# Reading a Minibinder Interface on a Peptidase C39 Family Protein

The surface to be covered is a mixed one: a helix carrying an exposed tryptophan, the edge of a neighboring strand, and loops that add charged and polar groups. The target is a Peptidase C39 family protein from *Budvicia aquatica*, and the binder is a 64-residue minibinder. Every structure and every binding effect described here comes from computation, not from an experiment.

Target sequence: MALRYKPPPSTCGPASLATILARYGSTETEADIAVQAYSSSRGTENWYLARYAQRLGYQYHFLTETDIAKVPTPSIIGVNVNRLNRAGNPSRAGHFITLLDSRDGYHLIADSLSGLHRLTAEEFEQKYRYRGFVLHIMKAEG

Starting binder sequence: MLKIKIEYEYNKNGFLVITAISNVGVKVPISFKKTDGSKYSDKEIKKLKLYALRAIIREIEESQ

Here is the predicted structure of the unmutated complex.
Amino acid sequence: MALRYKPPPSTCGPASLATILARYGSTETEADIAVQAYSSSRGTENWYLARYAQRLGYQYHFLTETDIAKVPTPSIIGVNVNRLNRAGNPSRAGHFITLLDSRDGYHLIADSLSGLHRLTAEEFEQKYRYRGFVLHIMKAEG
Amino acid sequence: MLKIKIEYEYNKNGFLVITAISNVGVKVPISFKKTDGSKYSDKEIKKLKLYALRAIIREIEESQ
């Protein structure tokens, strides 16, 4: 049985935020975040993710940065995934992933589609096209 | 008829605050900053205004 091509799930934003919050010790799930951030078949808006994180007591910054090595971590970053659609053309679908760390020439990525990856810059560019928009999530003190 | 105005200014912490304001009582402010603290160009601001526009349209739709 052949599986149909599917676009990235509408909850990749919530999944990316859940990953960051779990690293900070939170029990918030992707499902909780999807409800509270108004996820729909059209996806999840970054500013709803940020607003919910703030309501939970975290701080956030929307940042722009063209060089992924300079992106503060942890952050949710927007990408396009380098894969083919049903017609055999490059996919243009937008996707959110978590950038957990960038050091020693590697990027530690959590992706709801494929899991946890430690990628060189070259491997990252083979898998993704980075879009330059960043949602940086910070644990508030105390 | 739905009318949306988009204004922007920098706050004291160097963030560009873009505010979308509707005539139906919905207002969405969103703040952005370059990682190096430099100012956004007019071209970059134009792109960020589209984010704010999309956000307020979504907020209006969700508010019913």
């Amino acid at each position: 049985m052949a599986l149909r091509y599917k676009p990235p799930p509408s909850t990749c934003g919530p999944a990316s935020l859940a990953t960051i919050l779990a690293r900070y010790g939170s029990t918030e799930t992707e499902a909780d975040i999807a409800v509270q951030a108004y996820s729909s078949s059209r996806g999840t808006e970054n500013w709803y993710l940020a607003r919910y994180a703030q309501r939970l007591g975290y701080q956030y910054h929307f940042l722009t940065e063209t060089d992924i090595a300079k992106v503060p971590t942890p952050s949710i970053i927007g990408v396009n995934v380098n894969r083919l659609n049903r017609a055999g053309n490059p996919s243009r679908a937008g996707h959110f992933i978590t950038l957990l760390d960038s050091r020693d020439g590697y990027h530690l990525i959590a992706d709801s589609l494929s899991g946890l990856h430690r990628l060189t810059a070259e491997e990252f560019e083979q898998k993704y096209r980075y879009r330059g928009f960043v949602l940086h999530i910070m644990k508030a003190e105390g | 008829m739905l009318k949306i105005k988009i204004e922007y200014e920098y706050n004291k912490n160097g963030f560009l605050v873009i505010t979308a304001i509707s005539n139906v009582g919905v207002k969405v402010p969103i703040s952005f900053k370059k990682t190096d603290g430099s100012k956004y160009s007019d071209k970059e601001i134009k792109k960020l205004k589209l984010y704010a526009l999309r956000a307020i349209i979504r907020e209006i739709e969700e508010s019913q």

On the target, Asn46, Trp47, Tyr48 and Arg51 lie on the helix, His61 to Thr64 and Phe133 on strands, and Tyr38, Arg42, Glu45 and Glu65 in loops. The binder lays strand 4 along the target's Phe62 and Thr64, pairing backbone to backbone, while its helix 1 crosses the target's helix. Each variant below is compared with the parent sequence, the best design so far.

## T35Y + A55F

What happens when two aromatics come in together, Tyr for the loop residue Thr35 and Phe for the small helix residue Ala55? The variant is predicted to be strongly deleterious, and the parent sequence stays. In the parent, Thr35 hydrogen-bonds the target's Thr64 and Glu65 and touches Leu63, while Ala55 rests on Trp47. The variant's placement is too uncertain to read new contacts. Bulk may be the trouble, since both newcomers are much larger.

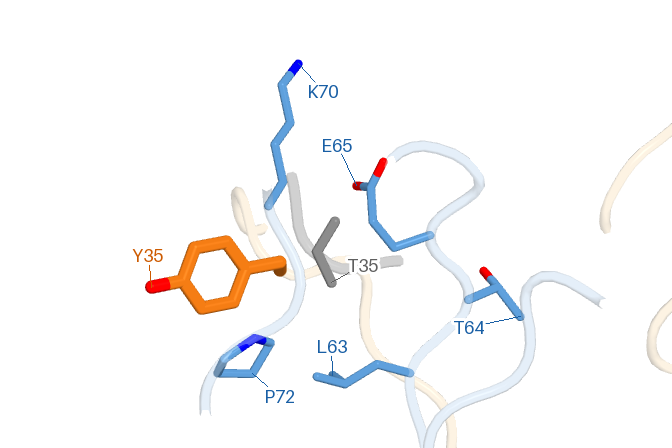
Binder substitution T35Y near the target's Leu63, Thr64 and Glu65, with the old side chain gray, the new one orange and target residues blue. Only one of the repeated predictions is pictured each time, with dashes for its possible hydrogen bonds; a bond that most other predictions lack is treated as absent in the text.

## F32L + R58Q

Can strand 4 trade Phe32 for a smaller Leu while helix 1 gives up the charge of Arg58 for Gln? This variant is predicted to be neutral, so the parent sequence is kept. Leu32 still touches the target's Phe62 but loses Phe133, which binder Tyr51 also lets go. Gln58 gives up a salt bridge with the target's Glu45, yet escapes the like charge of Arg42 and rests on Arg42 and Tyr48. Those losses and gains may roughly cancel.

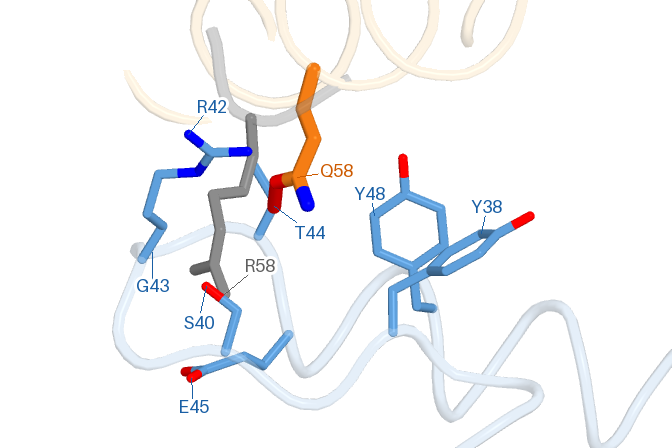
Binder substitution R58Q beside the target's Arg42, Glu45 and Tyr48.

## K33N + R58H + E59A

How does the interface take three changes at once, Asn for Lys33 on strand 4, and His for Arg58 and Ala for Glu59 on helix 1? It is predicted to be strongly deleterious, and the parent sequence remains. Lys33 pairs through its backbone with the target's Phe62 and Thr64; Arg58 bridges to Glu45, and Glu59 to Arg51. No reliable placement emerges for the variant. Ala59 certainly cannot form a salt bridge, but the three effects cannot be separated.

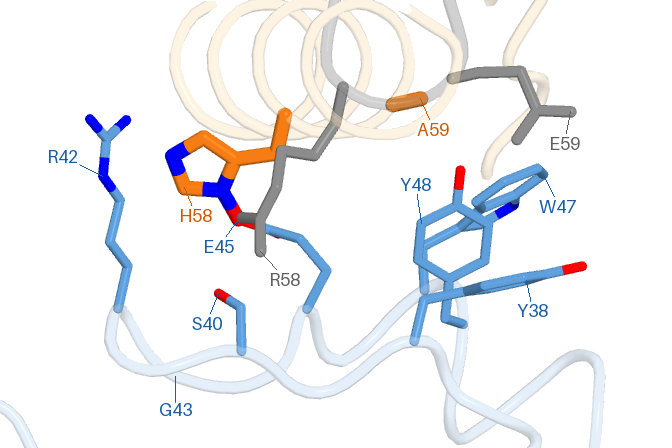
Binder substitutions R58H and E59A near the target's Glu45, Trp47 and Tyr48.

## V28Q + K33I + R58K

Would polar Gln at Val28, greasy Ile at Lys33 and a like-charged Lys at Arg58 be tolerated together? The prediction is strongly deleterious, leaving the parent sequence in place. Val28 sits on strand 3 against the target's Trp47, a nonpolar contact that polar Gln probably suits less well. The model gives no trustworthy position for the new side chains, so the shares of Ile33 and Lys58 stay unknown.

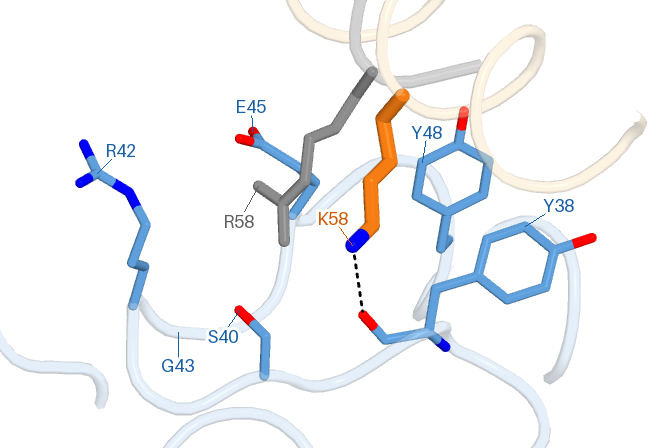
Binder substitution R58K near the target's Tyr38, Arg42 and Glu45.

## F15K + L48P + E62Y

What if strand 2 swaps Phe15 for Lys, while helix 1 takes Pro at Leu48 and Tyr at Glu62? This one is predicted to be deleterious, though not drastically, and is not carried forward. Lys15 replaces Phe15's packing against the target's His61 with a hydrogen bond. Pro48 gains contact with Thr64, Tyr62 with Tyr38, and binder Lys33 with Leu63. Added contacts do not rescue it; proline's poor fit within helices is one plausible reason.

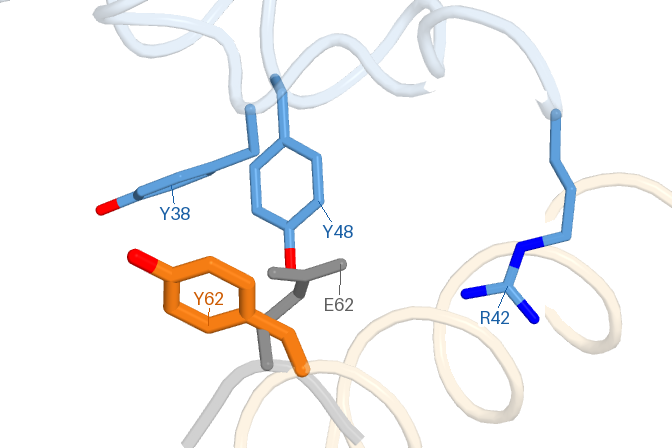
Binder substitution E62Y near the target's Tyr38, Arg42 and Tyr48.

## A20P + K47G + Y51F

Does it matter if Tyr51 on helix 1 loses only its hydroxyl, becoming Phe, while Ala20 on strand 2 turns to Pro and Lys47 on helix 1 to Gly? The variant is predicted to be beneficial and becomes the parent sequence. Tyr51 touched only the target's Phe133; Phe51 reaches Asn46, Trp47, Phe62 and Phe133. A less polar ring plausibly suits this largely aromatic pocket. Positions 20 and 47 have no steady target contact before or after, so their share is unclear.

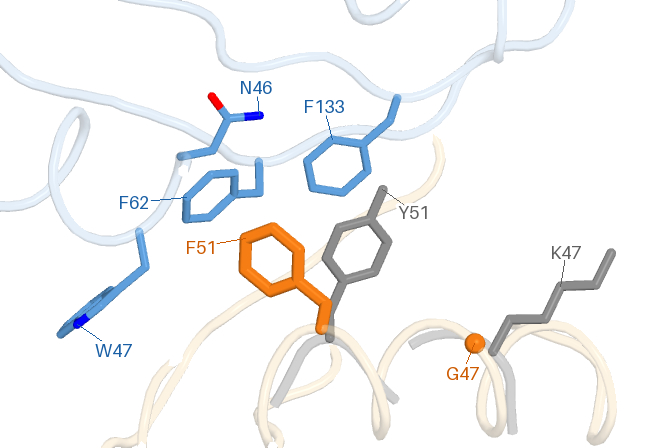
Binder substitutions Y51F and K47G near the target's Asn46, Trp47, Phe62 and Phe133.

## F15L + K33R + L48I

Are three conservative swaps safe: Leu for Phe15, Arg for Lys33, and Ile for Leu48? They are predicted to be strongly deleterious together, and the parent sequence holds. Phe15 had packed on the target's His61, and Lys33 had paired with Phe62 and Thr64 through its backbone; Leu48 only grazed Phe133. The variant cannot be placed with confidence. Leu15 lacks an aromatic ring, which may matter beside His61, but no single change can be blamed.

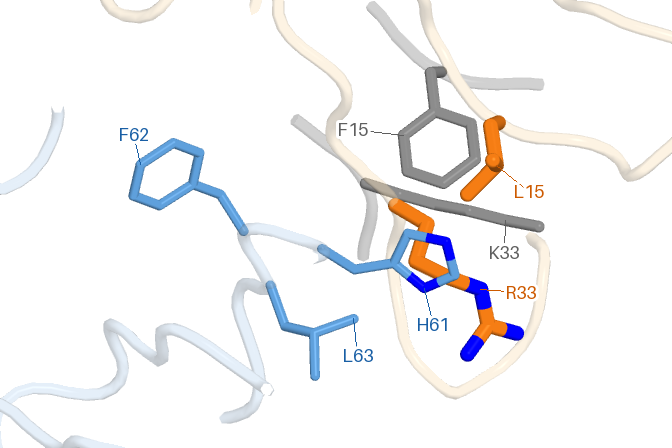
Binder substitutions K33R and F15L near the target's His61, Phe62 and Leu63.

## K33Q + A55F

What does strand 4 make of an uncharged Gln at Lys33, if Ala55 on helix 1 also grows into Phe? The variant is predicted to be strongly deleterious, so nothing changes in the parent sequence. There, Ala55 lies against the target's Trp47 and Lys33 supplies backbone pairing. New contacts cannot be read with any assurance. Phe is far larger than Ala, so crowding beside Trp47 is a possible reason.

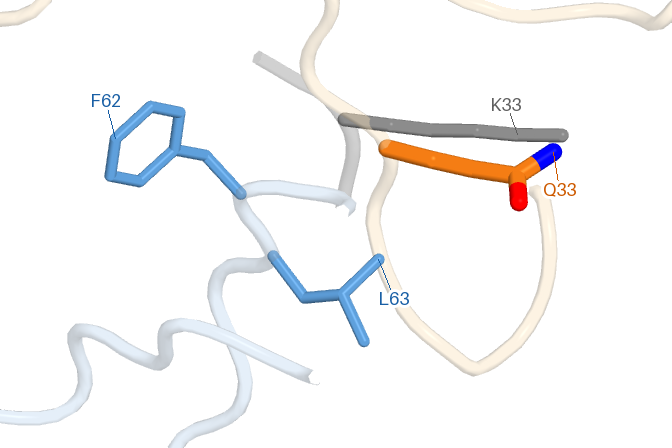
Binder substitution K33Q near the target's Phe62 and Leu63.

## F15L + E59R

Suppose Leu replaces Phe15 again, this time with the charge at Glu59 reversed to Arg. The prediction? Strongly deleterious, and the parent sequence survives. Leu15 loses steady contact with the target's His61. Glu59 had bridged to Arg51; Arg59 instead sits near that like charge, although its backbone hydrogen-bonds Tyr48. Binder Lys33 also gains contact with Leu63. Charge repulsion is a reasonable part of the explanation, alongside the lost Phe15 contact.

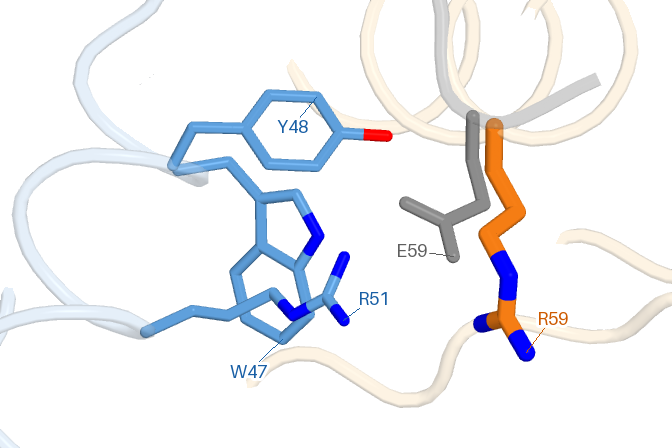
Binder substitution E59R near the target's Trp47, Tyr48 and Arg51.

## K33E + K34F + E61S

Can neighboring strand residues Lys33 and Lys34 become Glu and Phe while Glu61 on helix 1 shrinks to Ser? This combination is predicted to be strongly deleterious and is set aside. Lys33 contributes backbone pairing to the target's Phe62 and Thr64, Lys34 only grazes Thr64, and Glu61 has no steady contact. With the variant's position uncertain, the contacts offer no explanation.

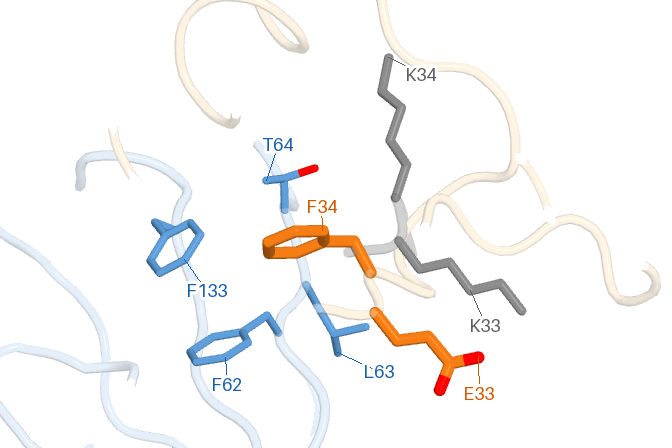
Binder substitutions K33E and K34F, laid onto the earlier design's pose, near the target's Phe62, Leu63, Thr64 and Phe133.

## N11D + E62R

What follows from reversing the charge at Glu62, near the end of helix 1, and making Asn11 on strand 1 an Asp? The variant is predicted to be beneficial and becomes the new parent sequence. Arg62 keeps Glu62's packing on the target's Tyr38 and adds a hydrogen bond to it, which may help. Residue 11 has no steady target contact either way, so its contribution remains open.

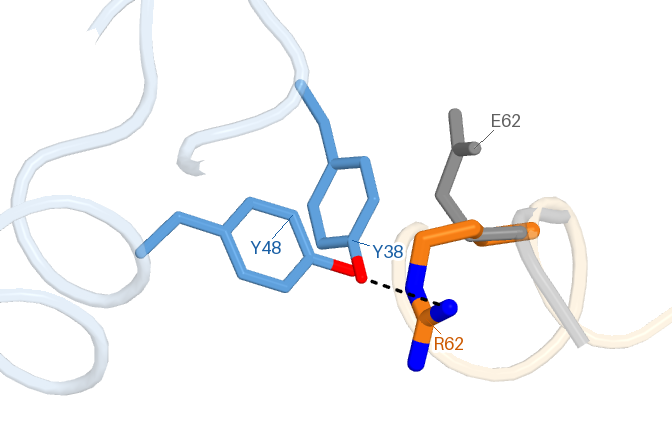
Binder substitution E62R near the target's Tyr38 and Tyr48.

## F15S + T35Q

How much depends on Phe15 and Thr35, if they become small Ser and longer Gln? The pair is predicted to be strongly deleterious, so the parent sequence is retained. Ser15 merely grazes the target's His61. Gln35 drops Thr35's contacts with Leu63, Thr64 and Glu65 and settles on Pro72. Nearby, binder Lys33 and Tyr40 each lose a hydrogen bond to Thr64, and Arg62 comes near Arg51's like charge. Gln's extra length may fit this loop poorly.

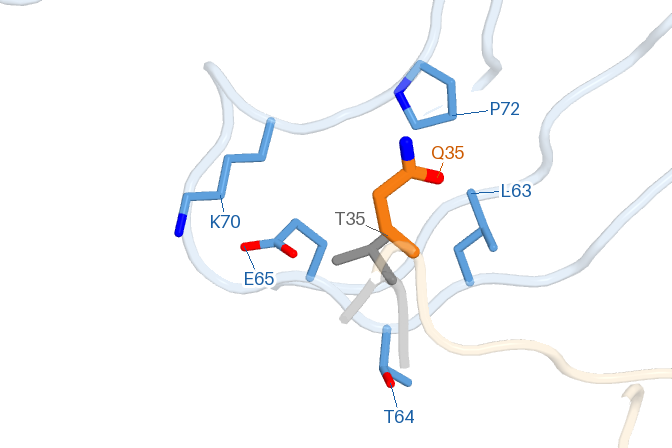
Binder substitution T35Q near the target's Leu63, Thr64, Glu65 and Pro72.

## F51E + A55M + R58E

Will helix 1 accept acidic Glu at both Phe51 and Arg58, with Met at Ala55? The variant is predicted to be strongly deleterious and goes no further. Glu51 loses all of Phe51's contacts with the target's Asn46, Trp47, Phe62 and Phe133. Glu58 trades a salt bridge with Glu45 for a like charge nearby, while keeping Tyr48. Met55 still touches Trp47. Charge in a greasy pocket is a likely problem, though not an isolated one.

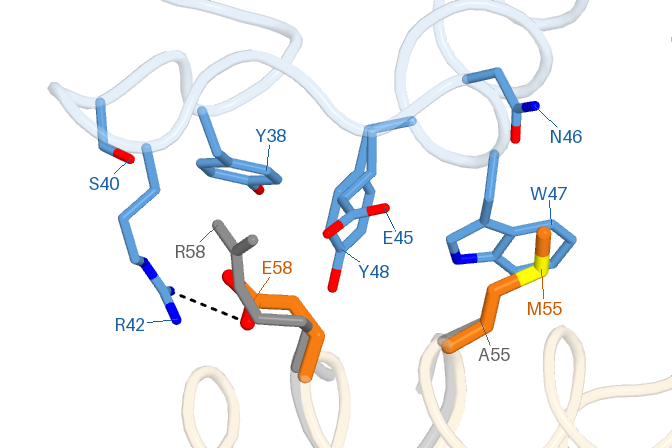
Binder substitutions R58E and A55M near the target's Glu45, Trp47 and Tyr48.

## I18V + V28I

Does moving one methylene matter, with Ile18 on strand 2 trimmed to Val and Val28 on strand 3 extended to Ile? Together the substitutions are predicted to be beneficial, and they enter the parent sequence. Ile28 keeps Val28's contact with the target's Trp47, and residue 18 has no steady contact. Elsewhere, binder Phe32 loses Phe133, Phe51 loses Trp47, and Arg62 nears Arg51. The contacts do not explain the gain.

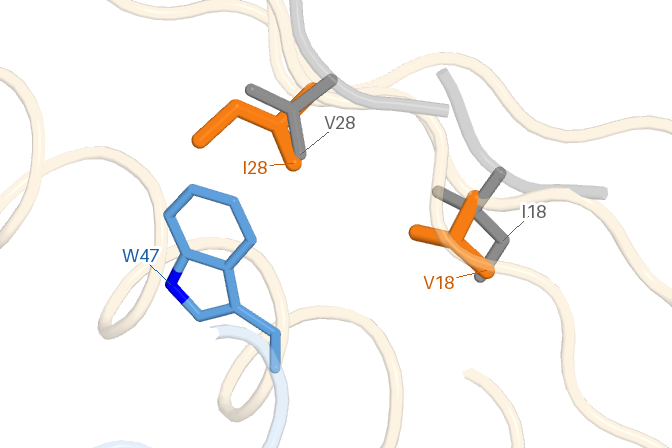
Binder substitutions V28I and I18V near the target's Trp47.

## I28M + Y40L

Could flexible Met stand in for Ile28, and Leu for the loop residue Tyr40? The answer is predicted to be strongly deleterious, and the parent sequence is unchanged. Ile28 packs on the target's Trp47; Tyr40 both packs on and hydrogen-bonds Thr64. The new arrangement is not dependable enough to interpret. Leu's side chain cannot hydrogen-bond, a plausible cost, but Met28 may contribute too.

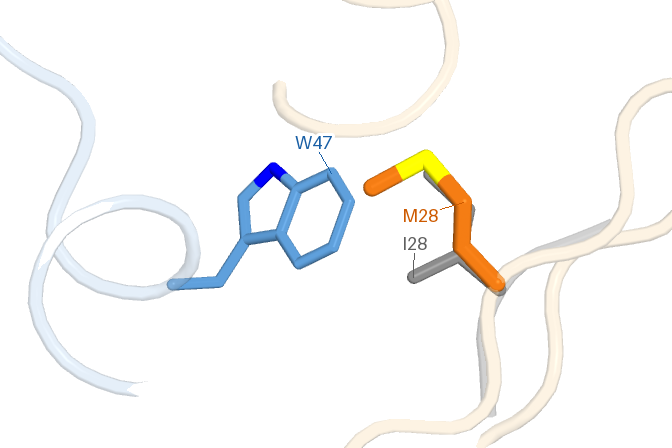
Binder substitution I28M near the target's Trp47.

## S31Y + R58S

What if strand 4 gains a large Tyr at Ser31 while Arg58 on helix 1 shrinks to Ser? This is predicted to be strongly deleterious, so the parent sequence carries on. Ser58 keeps the target's Tyr48 but loses Arg58's salt bridge with Glu45 and hydrogen bond to Tyr38's backbone. Tyr31 only brushes Tyr60 and Phe62. Binder Phe32 and Phe51 regain Phe133 and Trp47, and Arg62 moves clear of Arg51. Short, neutral Ser cannot replace Arg's charge, which may outweigh those gains.

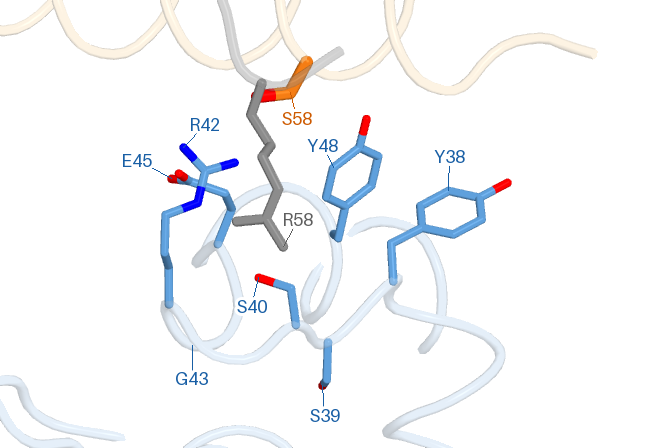
Binder substitution R58S near the target's Tyr38, Arg42, Glu45 and Tyr48.

## K34D + R54M

Can Asp replace Lys34 on strand 4 while Met removes the charge of Arg54 on helix 1? The variant is predicted to be strongly deleterious, and the parent sequence stands. Asp34 gains a hydrogen bond to the target's Thr64, and binder Phe32 regains Phe133. Met54, however, has no steady contact where Arg54 bridged to Glu45. Loss of that charge pairing is the likeliest visible cause, though Asp34 is not cleared.

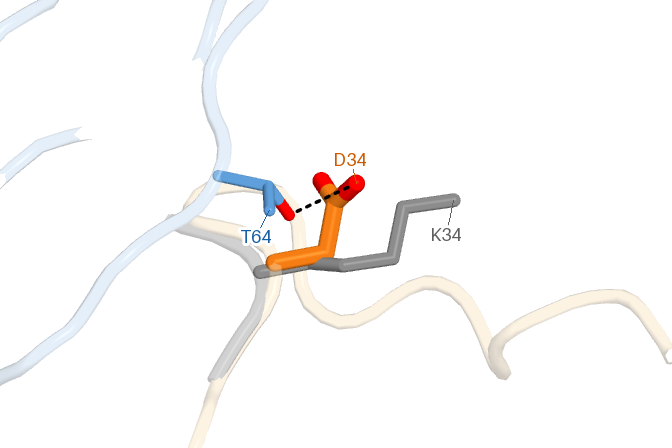
Binder substitution K34D near the target's Thr64.

## Y8T + V26I + R62E

What comes of returning residue 62 to Glu, with Thr at Tyr8 on strand 1 and Ile at Val26 on strand 3? The set is predicted to be beneficial and is carried forward. Glu62 keeps the target's Tyr38, gives up a hydrogen bond to Tyr48, and removes the like charge near Arg51, a possible benefit. Binder Thr35, Phe51 and Ala55 gain contacts with Thr64, Trp47 and Tyr48, while Arg58 loses its Glu45 salt bridge. Residues 8 and 26 have no steady contact, so credit stays shared.

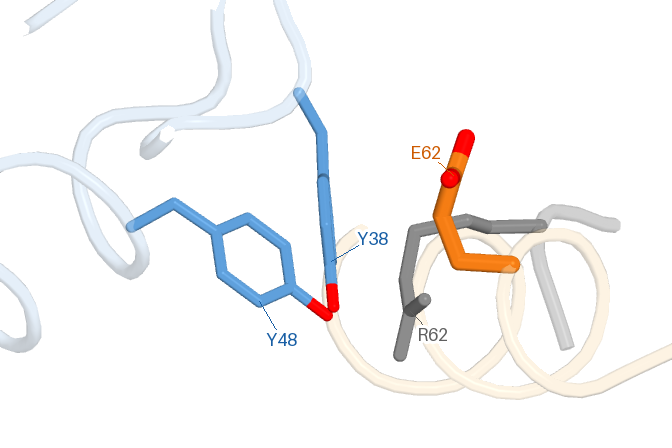
Binder substitution R62E near the target's Tyr38 and Tyr48.

## F15M + F51Y

Can Phe51 take its hydroxyl back as Tyr, if Phe15 also becomes Met? The prediction is strongly deleterious, and the parent sequence is kept. Met15 has no steady contact with the target's His61. Tyr51 swaps Phe51's packing on Asn46, Trp47, Phe62 and Phe133 for one hydrogen bond to Trp47's backbone. Binder Thr35 and Ala55 each lose a hydrogen bond; Lys33 gains Leu63, and Arg58 exchanges Tyr38 packing for a backbone hydrogen bond to Tyr48. The added polarity plausibly suits the pocket less well.

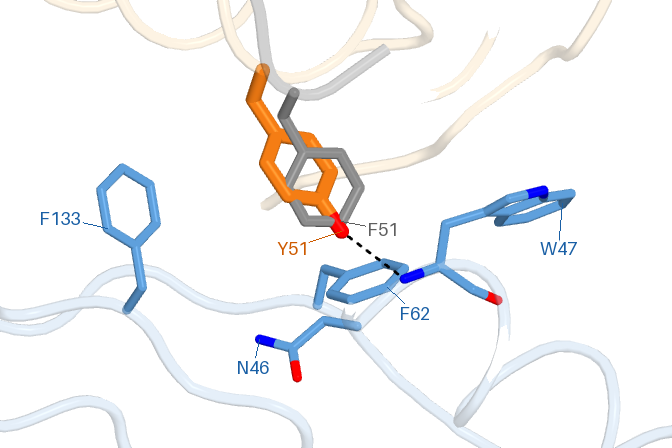
Binder substitution F51Y near the target's Asn46, Trp47, Phe62 and Phe133.

## The design that remains

The best design is the parent sequence formed by Y8T + V26I + R62E on top of the earlier gains. Against the starting design it is predicted to be strongly beneficial, with a confidently modelled interface.

Final binder sequence: MLKIKIETEYDKNGFLVVTPISNVGIKIPISFKKTDGSKYSDKEIKGLKLFALRAIIREIEESQ

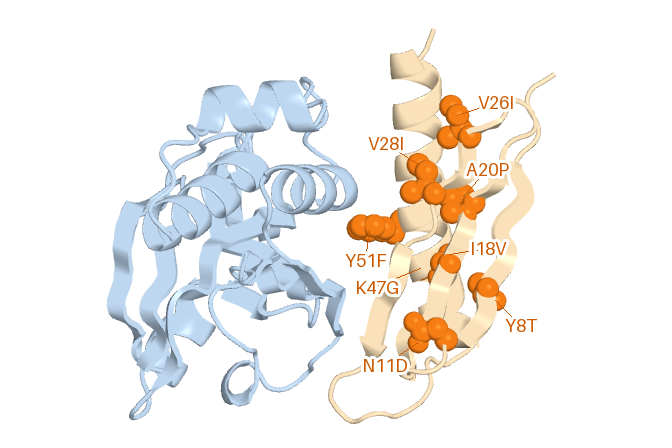
The whole final complex, with the target pale blue, the binder pale orange, and side chains that differ from the start shown as orange spheres.

## What this target wants from a binder

The predictions favor a nonpolar aromatic at binder position 51, facing the target's Trp47, Phe62 and Phe133. Phe appears in a beneficial variant, while Tyr and Glu appear in strongly deleterious ones. At position 28, a branched aliphatic, Val or Ile, suits Trp47; Gln and Met both fared badly in company. Phe15 against His61 also looks worth keeping, since every variant replacing it does worse, though never alone.

Along the strand edge, the predictions favor keeping Lys33 and Thr35. Lys33's main contact is through its backbone, so its side-chain preference is unexplained, but all five replacements sit in strongly deleterious variants. Thr35 suits its loop better than the larger Tyr or Gln, and Tyr40 is best left able to hydrogen-bond Thr64.

On helix 1, small Ala55 is the safer choice beside Trp47. Arg54 pairs with Glu45 and Glu59 with Arg51, so neutral or reversed charges there are best avoided. Arg58 is less clear-cut: Gln appears in a neutral variant, but His, Lys, Glu and Ser all appear in strongly deleterious ones. Position 62 is unsettled, as Glu and Arg have each appeared in a beneficial change. Most variants combine substitutions, so these are leanings to test one at a time, not rules.